The target was sheep (Ovis aries) interleukin-4: HKCDITLEEIIKTLNILTSRKNSCMELPVADVFAAPKNATEKETFCRAGIELRRIYRSHMCLNKFLGGLDRNLSSLASKTCSVNEAKTSTSTLRDLLERLKTIMREKYSKC

The starting antibody Fv, numbered sequentially along each chain: VH: QVQLVQSGAEVKKPGASVKVSCKAFGYTITDYDMHWVRQAPGQGLEWVGWIDPDDGKTRYAQKFQGRVTMTRDTSISTAYMELSRLRSDDTAVYYCARDLSSTTPAPDSWGQGTMVTVSS VL: DIQMTQSPSSVSASVGDRVTIACQASQYTVAIINWYQQRPGKAPQLLIYKESTLKSGVPSRFSGSGSGTDFTLTINSLQPEDFATYYCQQSGKGLVTFGGGTKLEIK

Folding the sequences together gives this model.
Amino acid sequence: HKCDITLEEIIKTLNILTSRKNSCMELPVADVFAAPKNATEKETFCRAGIELRRIYRSHMCLNKFLGGLDRNLSSLASKTCSVNEAKTSTSTLRDLLERLKTIMREKYSKC
Amino acid sequence: QVQLVQSGAEVKKPGASVKVSCKAFGYTITDYDMHWVRQAPGQGLEWVGWIDPDDGKTRYAQKFQGRVTMTRDTSISTAYMELSRLRSDDTAVYYCARDLSSTTPAPDSWGQGTMVTVSS
Amino acid sequence: DIQMTQSPSSVSASVGDRVTIACQASQYTVAIINWYQQRPGKAPQLLIYKESTLKSGVPSRFSGSGSGTDFTLTINSLQPEDFATYYCQQSGKGLVTFGGGTKLEIK
């Protein structure tokens, strides 16, 4: 498979978001990378999308960037994912986005 | 401890082929991509390509496309690079190098290098 | 696609000096940038990965920074063992590219 512009745009958006000093970046999110332990990558991206939508729909901050990221991330995610309502660890939006950036940059290096 | 041990120096004539081996110790070869990087005498580093030893998928620098083949034999934890239709400007030390981790794409553990000399 | 231009090609410096080595991409890149040290007659060694993360065991006098087009390696308080050639390296689009190298010599 060839690298496409969507991956570059995801990384550029993540760079913009993670460089910001914005209190919304410290909002709590589910740690989608901690559980479930055996989730596929597509499922993990689906759960990340749920957390992004929760933030930009509820807090009215960073909406342009988070909405764009959500749309682009959806092309790499499964269409549905199981709701993880069990006691899961939490992290911050910043941590979620930094970990996504790491994953996407690694995909970009090997695509 | 991770260690990559390469085959010995080769002297070849123009037009010949060379196959360099890289035997891995201290880790499971299928878990990490393997790079090949060469360095002509007095020159800089030049990436040749990588192989994913798990499924055998490869990617080559455009300059080598059509002349290089990277393979592996997982049963003996060994990667190979074969370069065909050798020219004098293929004279170089050829290194194998493993990525730092399964998630970090940075050649880190390097073999000792294999000198390939192409001369008439 | 994206070319990596490394400068200077060589530098002479004294023990204790601060040395900065630059690597410039021909256009904005989101690729991973790594830095290597190569001593004469030896295989390269990874110093810094993902622009600024120091590999375990590398002295803290080494640091890296940059994003987009401009990336730097800095050596604070140069030591005799730092004589080497330094390379930046880009990983993106399934390809790897090394910069041309910077030879660091003692005065």

Every structure and binding outcome described here came from computation, not from experiment.

## Step 1: Around target S109

Heavy P105N with light I33W/L95S left predicted affinity about level, so the starting design remained the baseline. Heavy N105 kept the proline's contact with target S109, hydrogen-bonded to its backbone and reached target K110. Both edited light positions stayed marginal. Light I32 and K93 lost some packing, which may have offset the gains.

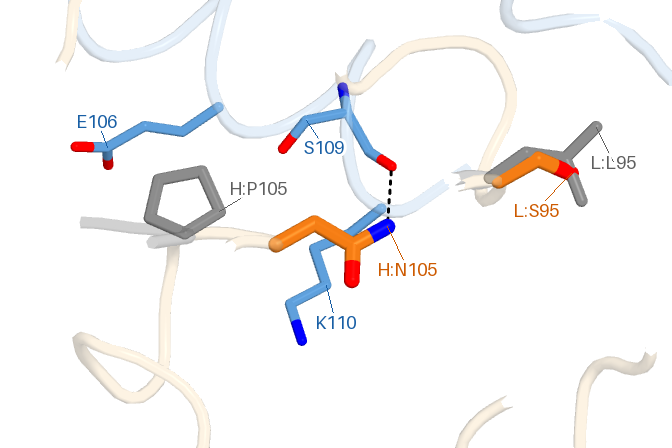
Heavy P105N and light L95S near target E106, S109 and K110, with old side chains gray, new ones orange and target residues blue. Dashes in these pictures mark polar contacts in a single prediction; a bond that most other predictions lack is treated as absent in the text.

## Step 2: Along CDR-L1

Light T29I/V30F/I33L gave a poorer predicted binder and was dropped. Light V30 had nestled against target I11, K12 and Y108 while its backbone hydrogen-bonded to target R105. Phenylalanine added contact with target E8 but lost that bond, and light I32 lost its packing. With the other edited residues peripheral, the bulky ring may have displaced the loop.

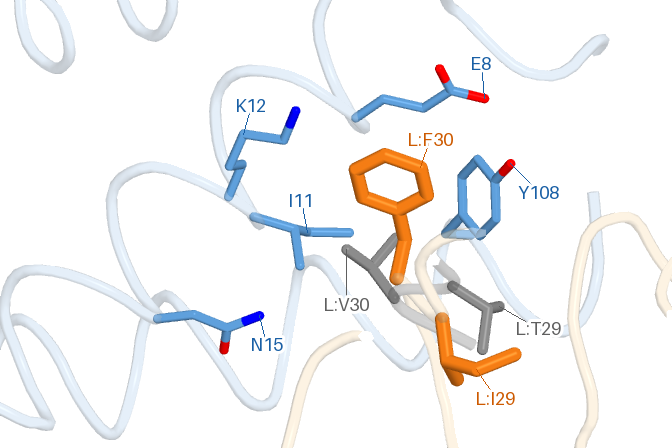
Light T29I/V30F with target E8, I11, K12, N15 and Y108.

## Step 3: Both CDR3 loops

With heavy S102L/D108A and light V96R, predicted affinity rose slightly, setting a new baseline. Unlike valine, the long light R96 reached target S109 and hydrogen-bonded to its backbone. Heavy L102 only grazed target E106, and heavy A108 made no lasting contact. Lost salt bridges, from heavy D99 to target K110 and light K50 to target E106, perhaps limited the gain.

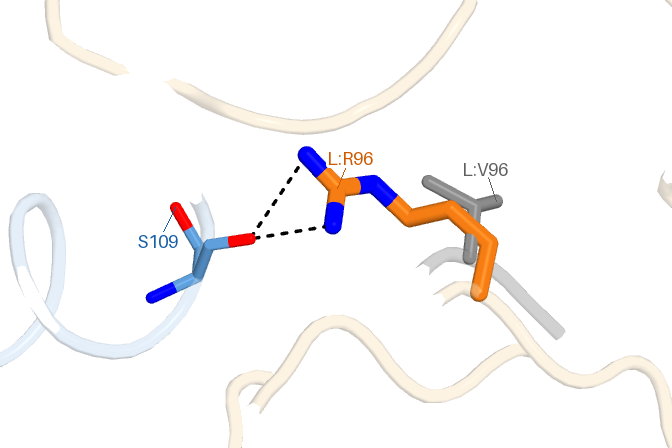
Light V96R beside target S109.

## Step 4: Glutamines and a histidine

Heavy D33Q/T103H with light R96Q was predicted to be tolerated, without displacing the baseline. Heavy Q33 traded a salt bridge to target K110 for simple packing, and light Q96 lost the bond to target S109. New hydrogen bonds may have compensated, including heavy H103 to target E106 and light S91 to target S109.

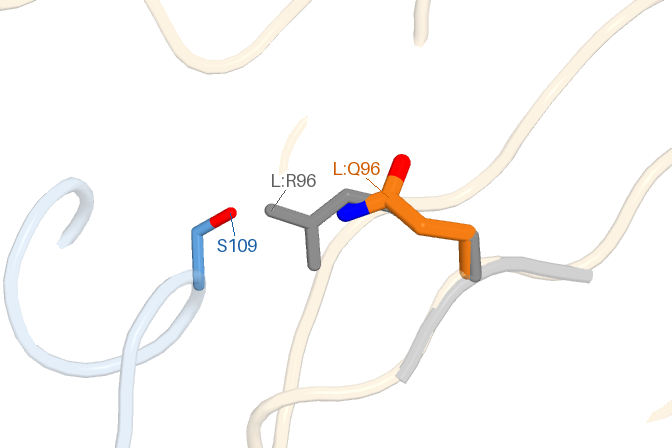
Light R96Q beside target S109.

## Step 5: CDR-H2 and CDR-H3

Heavy P53D/T58I/T104K was predicted to boost binding and was carried forward. None of these positions had held a steady contact, and afterward only heavy K104 brushed the target, at E106, whose negative charge could suit a lysine. Light I32 and Y49 also engaged target E106, while light G94 lost its bond to target Y108. The contacts did not single out a responsible edit.

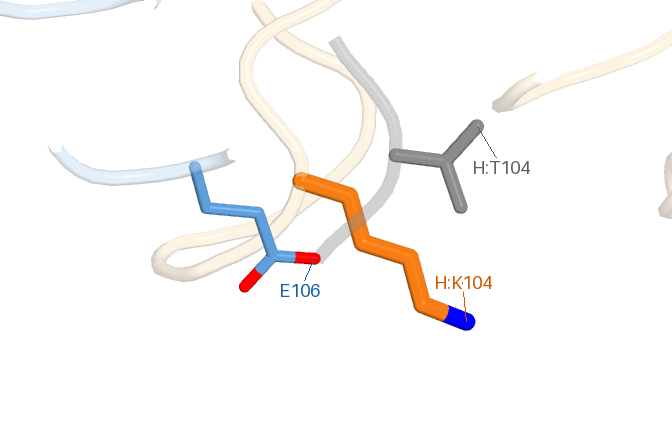
Heavy T104K near target E106.

## Step 6: Light positions 32 and 93

Light I32W/K93T was predicted to be severely damaging and was discarded. Light I32 had rested against target R105 and E106, while light K93 paired with target E8 and lay against target C3 and Y108. The new complex could not be modelled reliably, so crowding by tryptophan and loss of the charge pair remain guesses.

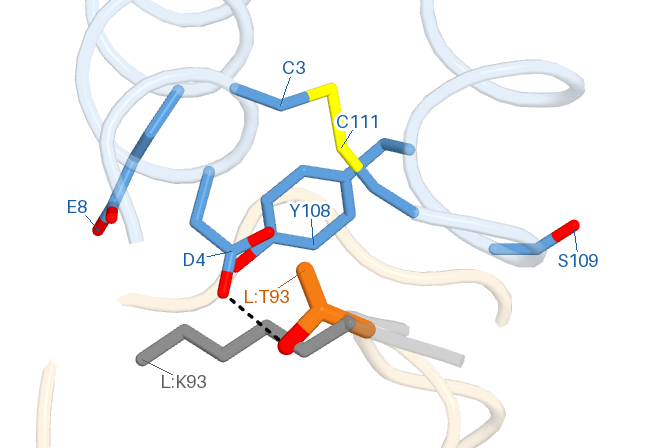
Light K93T with target C3, D4, E8, Y108, S109 and C111.

## Step 7: A glutamate and a valine

Predicted affinity rose with heavy P107E and light I33V, and both joined the baseline. Neither new residue held a target contact, although light I33 had skimmed target R105. Light K50 regained its salt bridge to target E106 as its bond to target T102 and some other contacts disappeared. The benefit may have been indirect, through loop positioning.

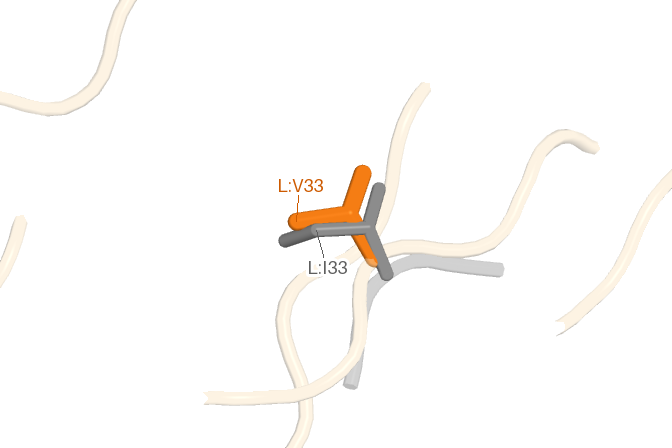
Light I33V, with no target residue near enough to draw.

## Step 8: Polar swaps in CDR-L3

Light S91Q/K93N/R96H produced a much poorer predicted binder and was rejected. Light Q91 gained hydrogen bonds to target S109, but light H96 and G94 no longer bonded to it. Light N93 still touched target C3 and Y108 yet, being neutral, could not form the salt bridge to target E8. The added hydrogen bonds apparently could not cover these losses.

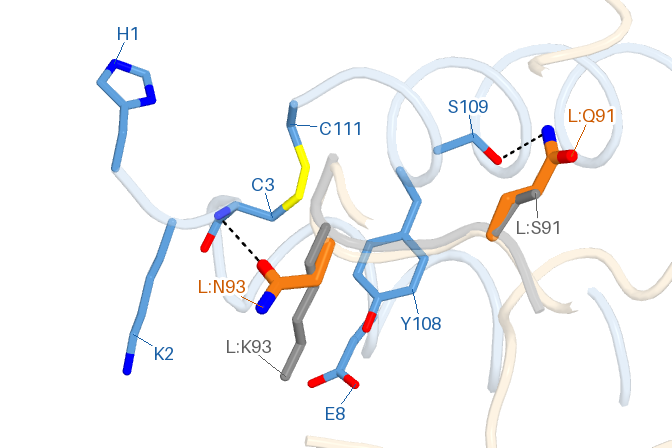
Light S91Q/K93N with target H1, K2, C3, E8, Y108, S109 and C111.

## Step 9: Prolines and a serine

Heavy L100P with light A31S/K93P was predicted to diminish binding, so the baseline stood. Light P93, with neither a charge nor a backbone NH, lost the salt bridge to target E8 and the backbone bond to target Y108. Light S31 kept its bond to target R105 but no longer rested on target Y108. Heavy P100 stayed off the interface.

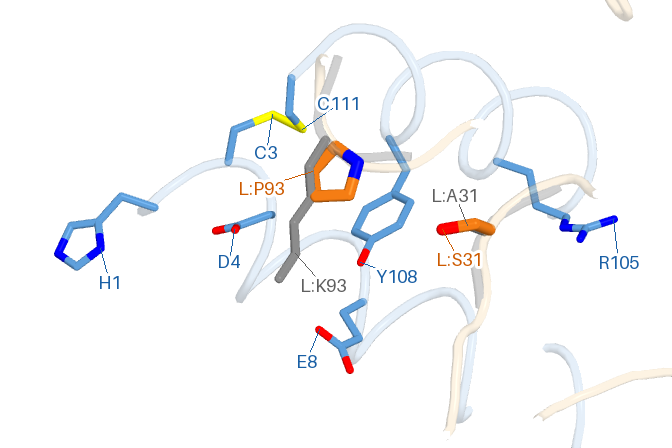
Light A31S/K93P with target H1, C3, D4, E8, R105, Y108 and C111.

## Step 10: CDR-L1 and CDR-L3

After light V30F/I32E/G94V, predicted affinity fell sharply, and the edits were set aside. No dependable binding geometry emerged. Light V30 and I32 had supplied nonpolar packing, and light G94 a backbone bond to target S109. Extra bulk, a new charge or the loss of glycine's flexibility could each have disturbed that fit.

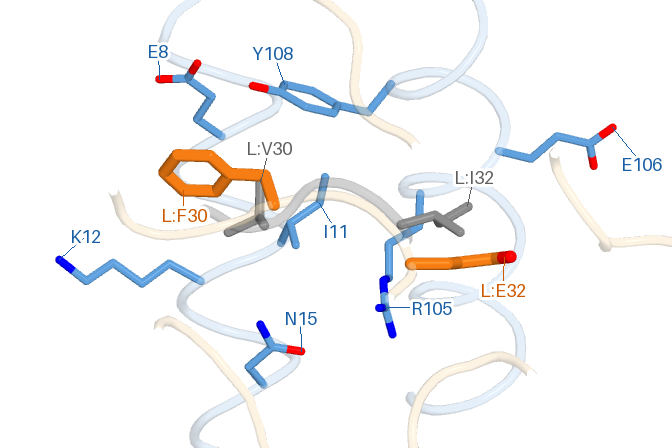
Light V30F/I32E with target E8, I11, K12, N15, R105, E106 and Y108.

## Step 11: Neighboring tryptophans

Heavy D33E with light G92W/K93W was predicted to diminish binding greatly and was not kept. Heavy E33 preserved the salt bridge to target K110. Both tryptophans leaned on target Y108, and light W93 also covered target H1, C3 and D4. That surface seemingly could not replace the lost salt bridges to target E8 and E106 or light G94's bond to target S109.

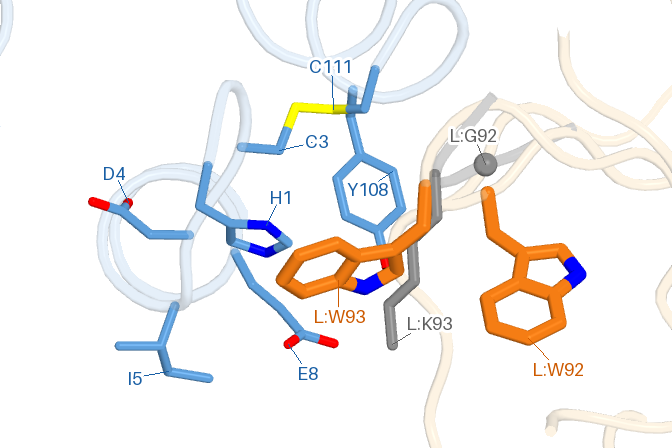
Light G92W/K93W with target H1, C3, D4, I5, E8, Y108 and C111.

## Step 12: Revisiting heavy position 108

Predicted affinity hardly moved with heavy A108D and light T29N/L95I, and the baseline held. Light I95 skirted target S109 as leucine had, and the other edited residues remained out of contact. Elsewhere, heavy D55 gained a salt bridge to target K2, but heavy K57 approached the same positive charge, possibly cancelling the benefit.

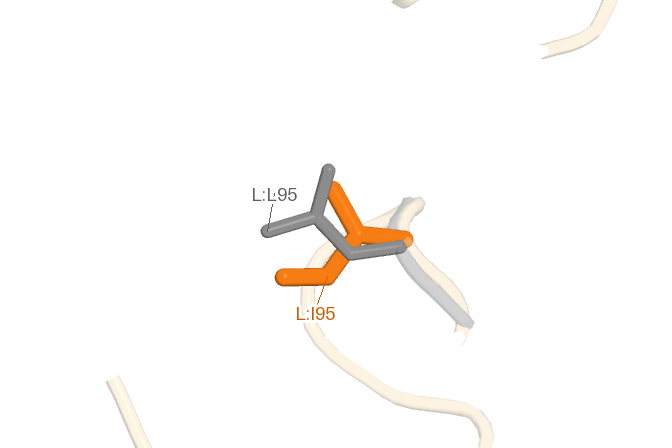
Light L95I, with no target residue within drawing distance.

## Step 13: An arginine in, an arginine out

Heavy W50R with light R96S was predicted to be damaging and was dropped. Heavy R50 lay against target K110 as tryptophan had, adding a bond to its backbone. The short light S96 lost hold of target S109, however, and light G94 switched its backbone bond from target S109 to Y108, suggesting a shifted CDR-L3.

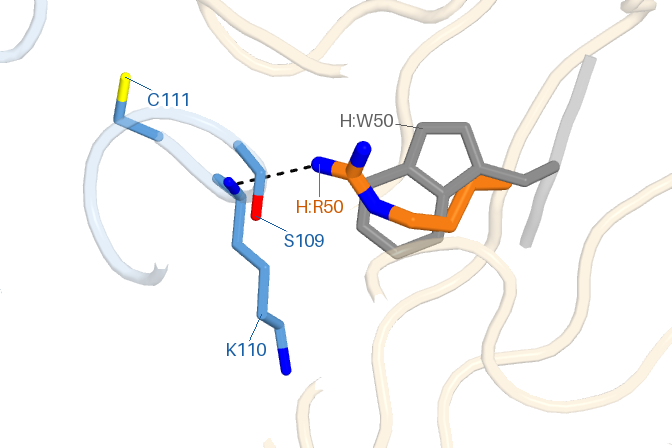
Heavy W50R near target S109, K110 and C111.

## Step 14: Both CDR1 loops

Heavy D33Y with light A31Q made a far poorer predicted binder, leaving the baseline in place. The antibody could not be placed on the target with confidence. Tyrosine would forfeit heavy D33's charge pairing with target K110, and glutamine might not fit where light A31 had tucked against target Y108.

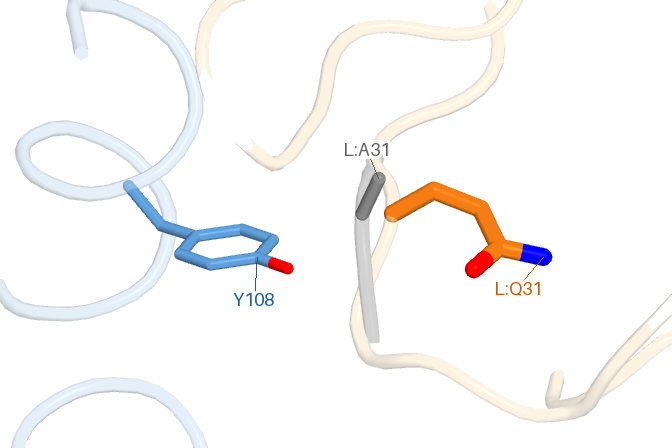
Light A31Q beside target Y108.

## Step 15: Revisiting heavy position 53

With heavy D53P/S101T and light R96S, predicted affinity fell steeply, and none was retained. Heavy T101 newly touched target S109 and K110, and heavy D99 regained its salt bridge. Meanwhile, light S96 lost the bond to target S109, and heavy W50 left target K110. Heavy position 53 touched nothing steadily either way, and the contacts did not fully explain so large a fall.

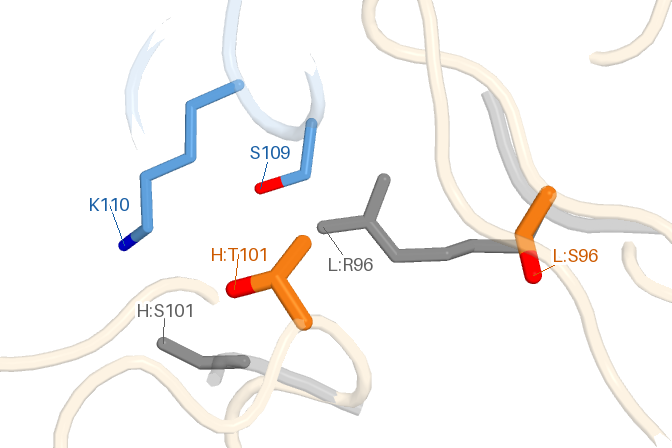
Heavy S101T and light R96S with target S109 and K110.

## Step 16: Light positions 31, 32 and 96

Light A31M/I32E/R96Y was predicted to be highly damaging and was discarded. The replaced residues had held target R105, Y108 and S109 through packing and hydrogen bonds. With no trustworthy model of the new complex, the cause stayed uncertain, though methionine may have overfilled the space that alanine occupied.

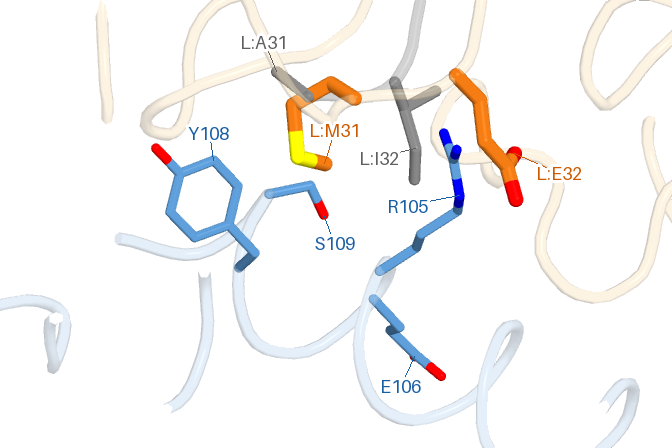
Light A31M/I32E with target R105, E106, Y108 and S109.

## Step 17: Asparagines and an alanine

Heavy T28N/D99N with light K55A was predicted to be tolerated but was not adopted. None of these residues steadily contacted the target before or after, which probably explains why removing charges mattered little. Elsewhere, light Y28 gained a hydrogen bond to target N15, while light V30 slipped off target K12.

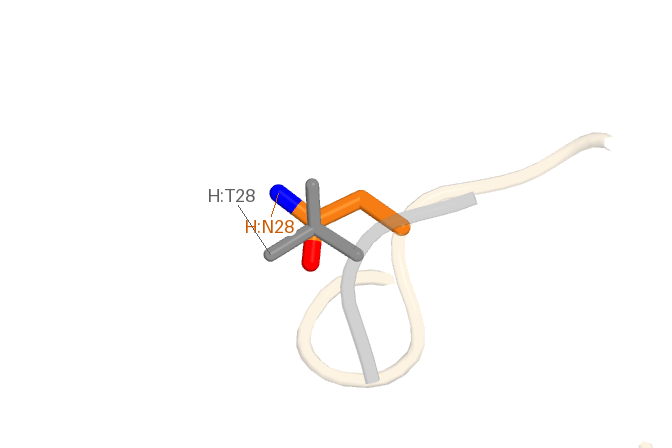
Heavy T28N, with no target residue close enough to show.

## Step 18: Changing charges

Predicted affinity fell a long way with heavy D33Q and light Y28T/R96E, so the baseline stayed. Heavy Q33 lost the salt bridge to target K110, light T28 no longer reached target K12, and light E96 lost the bond to target S109. Heavy D33Q had been tolerated among different edits in step 4, which casts more suspicion on the light edits.

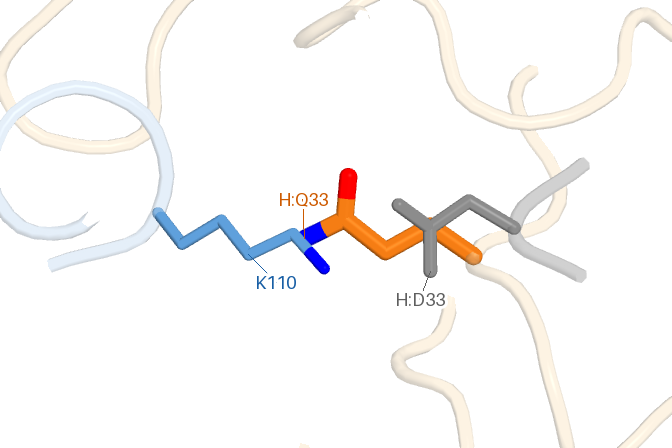
Heavy D33Q beside target K110.

## What this target wants

The best design came from step 7 and carried heavy P53D/T58I/S102L/T104K/P107E/D108A with light I33V/V96R. It was a far better predicted binder than the start, with an interface modelled at moderate confidence.

Its sequence: VH: QVQLVQSGAEVKKPGASVKVSCKAFGYTITDYDMHWVRQAPGQGLEWVGWIDDDDGKIRYAQKFQGRVTMTRDTSISTAYMELSRLRSDDTAVYYCARDLSLTKPAEASWGQGTMVTVSS VL: DIQMTQSPSSVSASVGDRVTIACQASQYTVAIVNWYQQRPGKAPQLLIYKESTLKSGVPSRFSGSGSGTDFTLTINSLQPEDFATYYCQQSGKGLRTFGGGTKLEIK

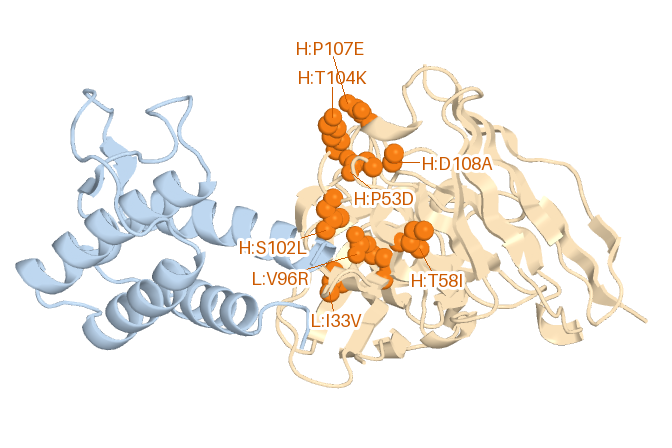
The final complex, with the target pale blue, the binder pale orange and side chains that differ from the start as orange spheres.

Because edits always came in groups, preferences at single positions are inferences. The predictions favored compact, nonpolar side chains at light V30, A31 and I32, fitted against the target helices around I11, R105 and Y108, with light Y28 covering target K12.

Complementary charges surrounded that patch: light K93 with target E8, light K50 with target E106, light E51 with target R105, and heavy D33 with target K110. Every design that replaced light K93 was a poorer predicted binder. At the target's C-terminal end, heavy W50 lay against target K110, heavy R59 bonded to the backbone of target C111, and light G94 and R96 bonded to that of target S109. Arginine was favored at light 96, although glutamine was tolerated in one combination.

Overall, the predictions favored preserving this core and editing around it, where the clearest gains arose. They argued against bulk at light 30 to 32, acidic residues at light 32 or 96, and trading the charge of light K93 for more contact surface.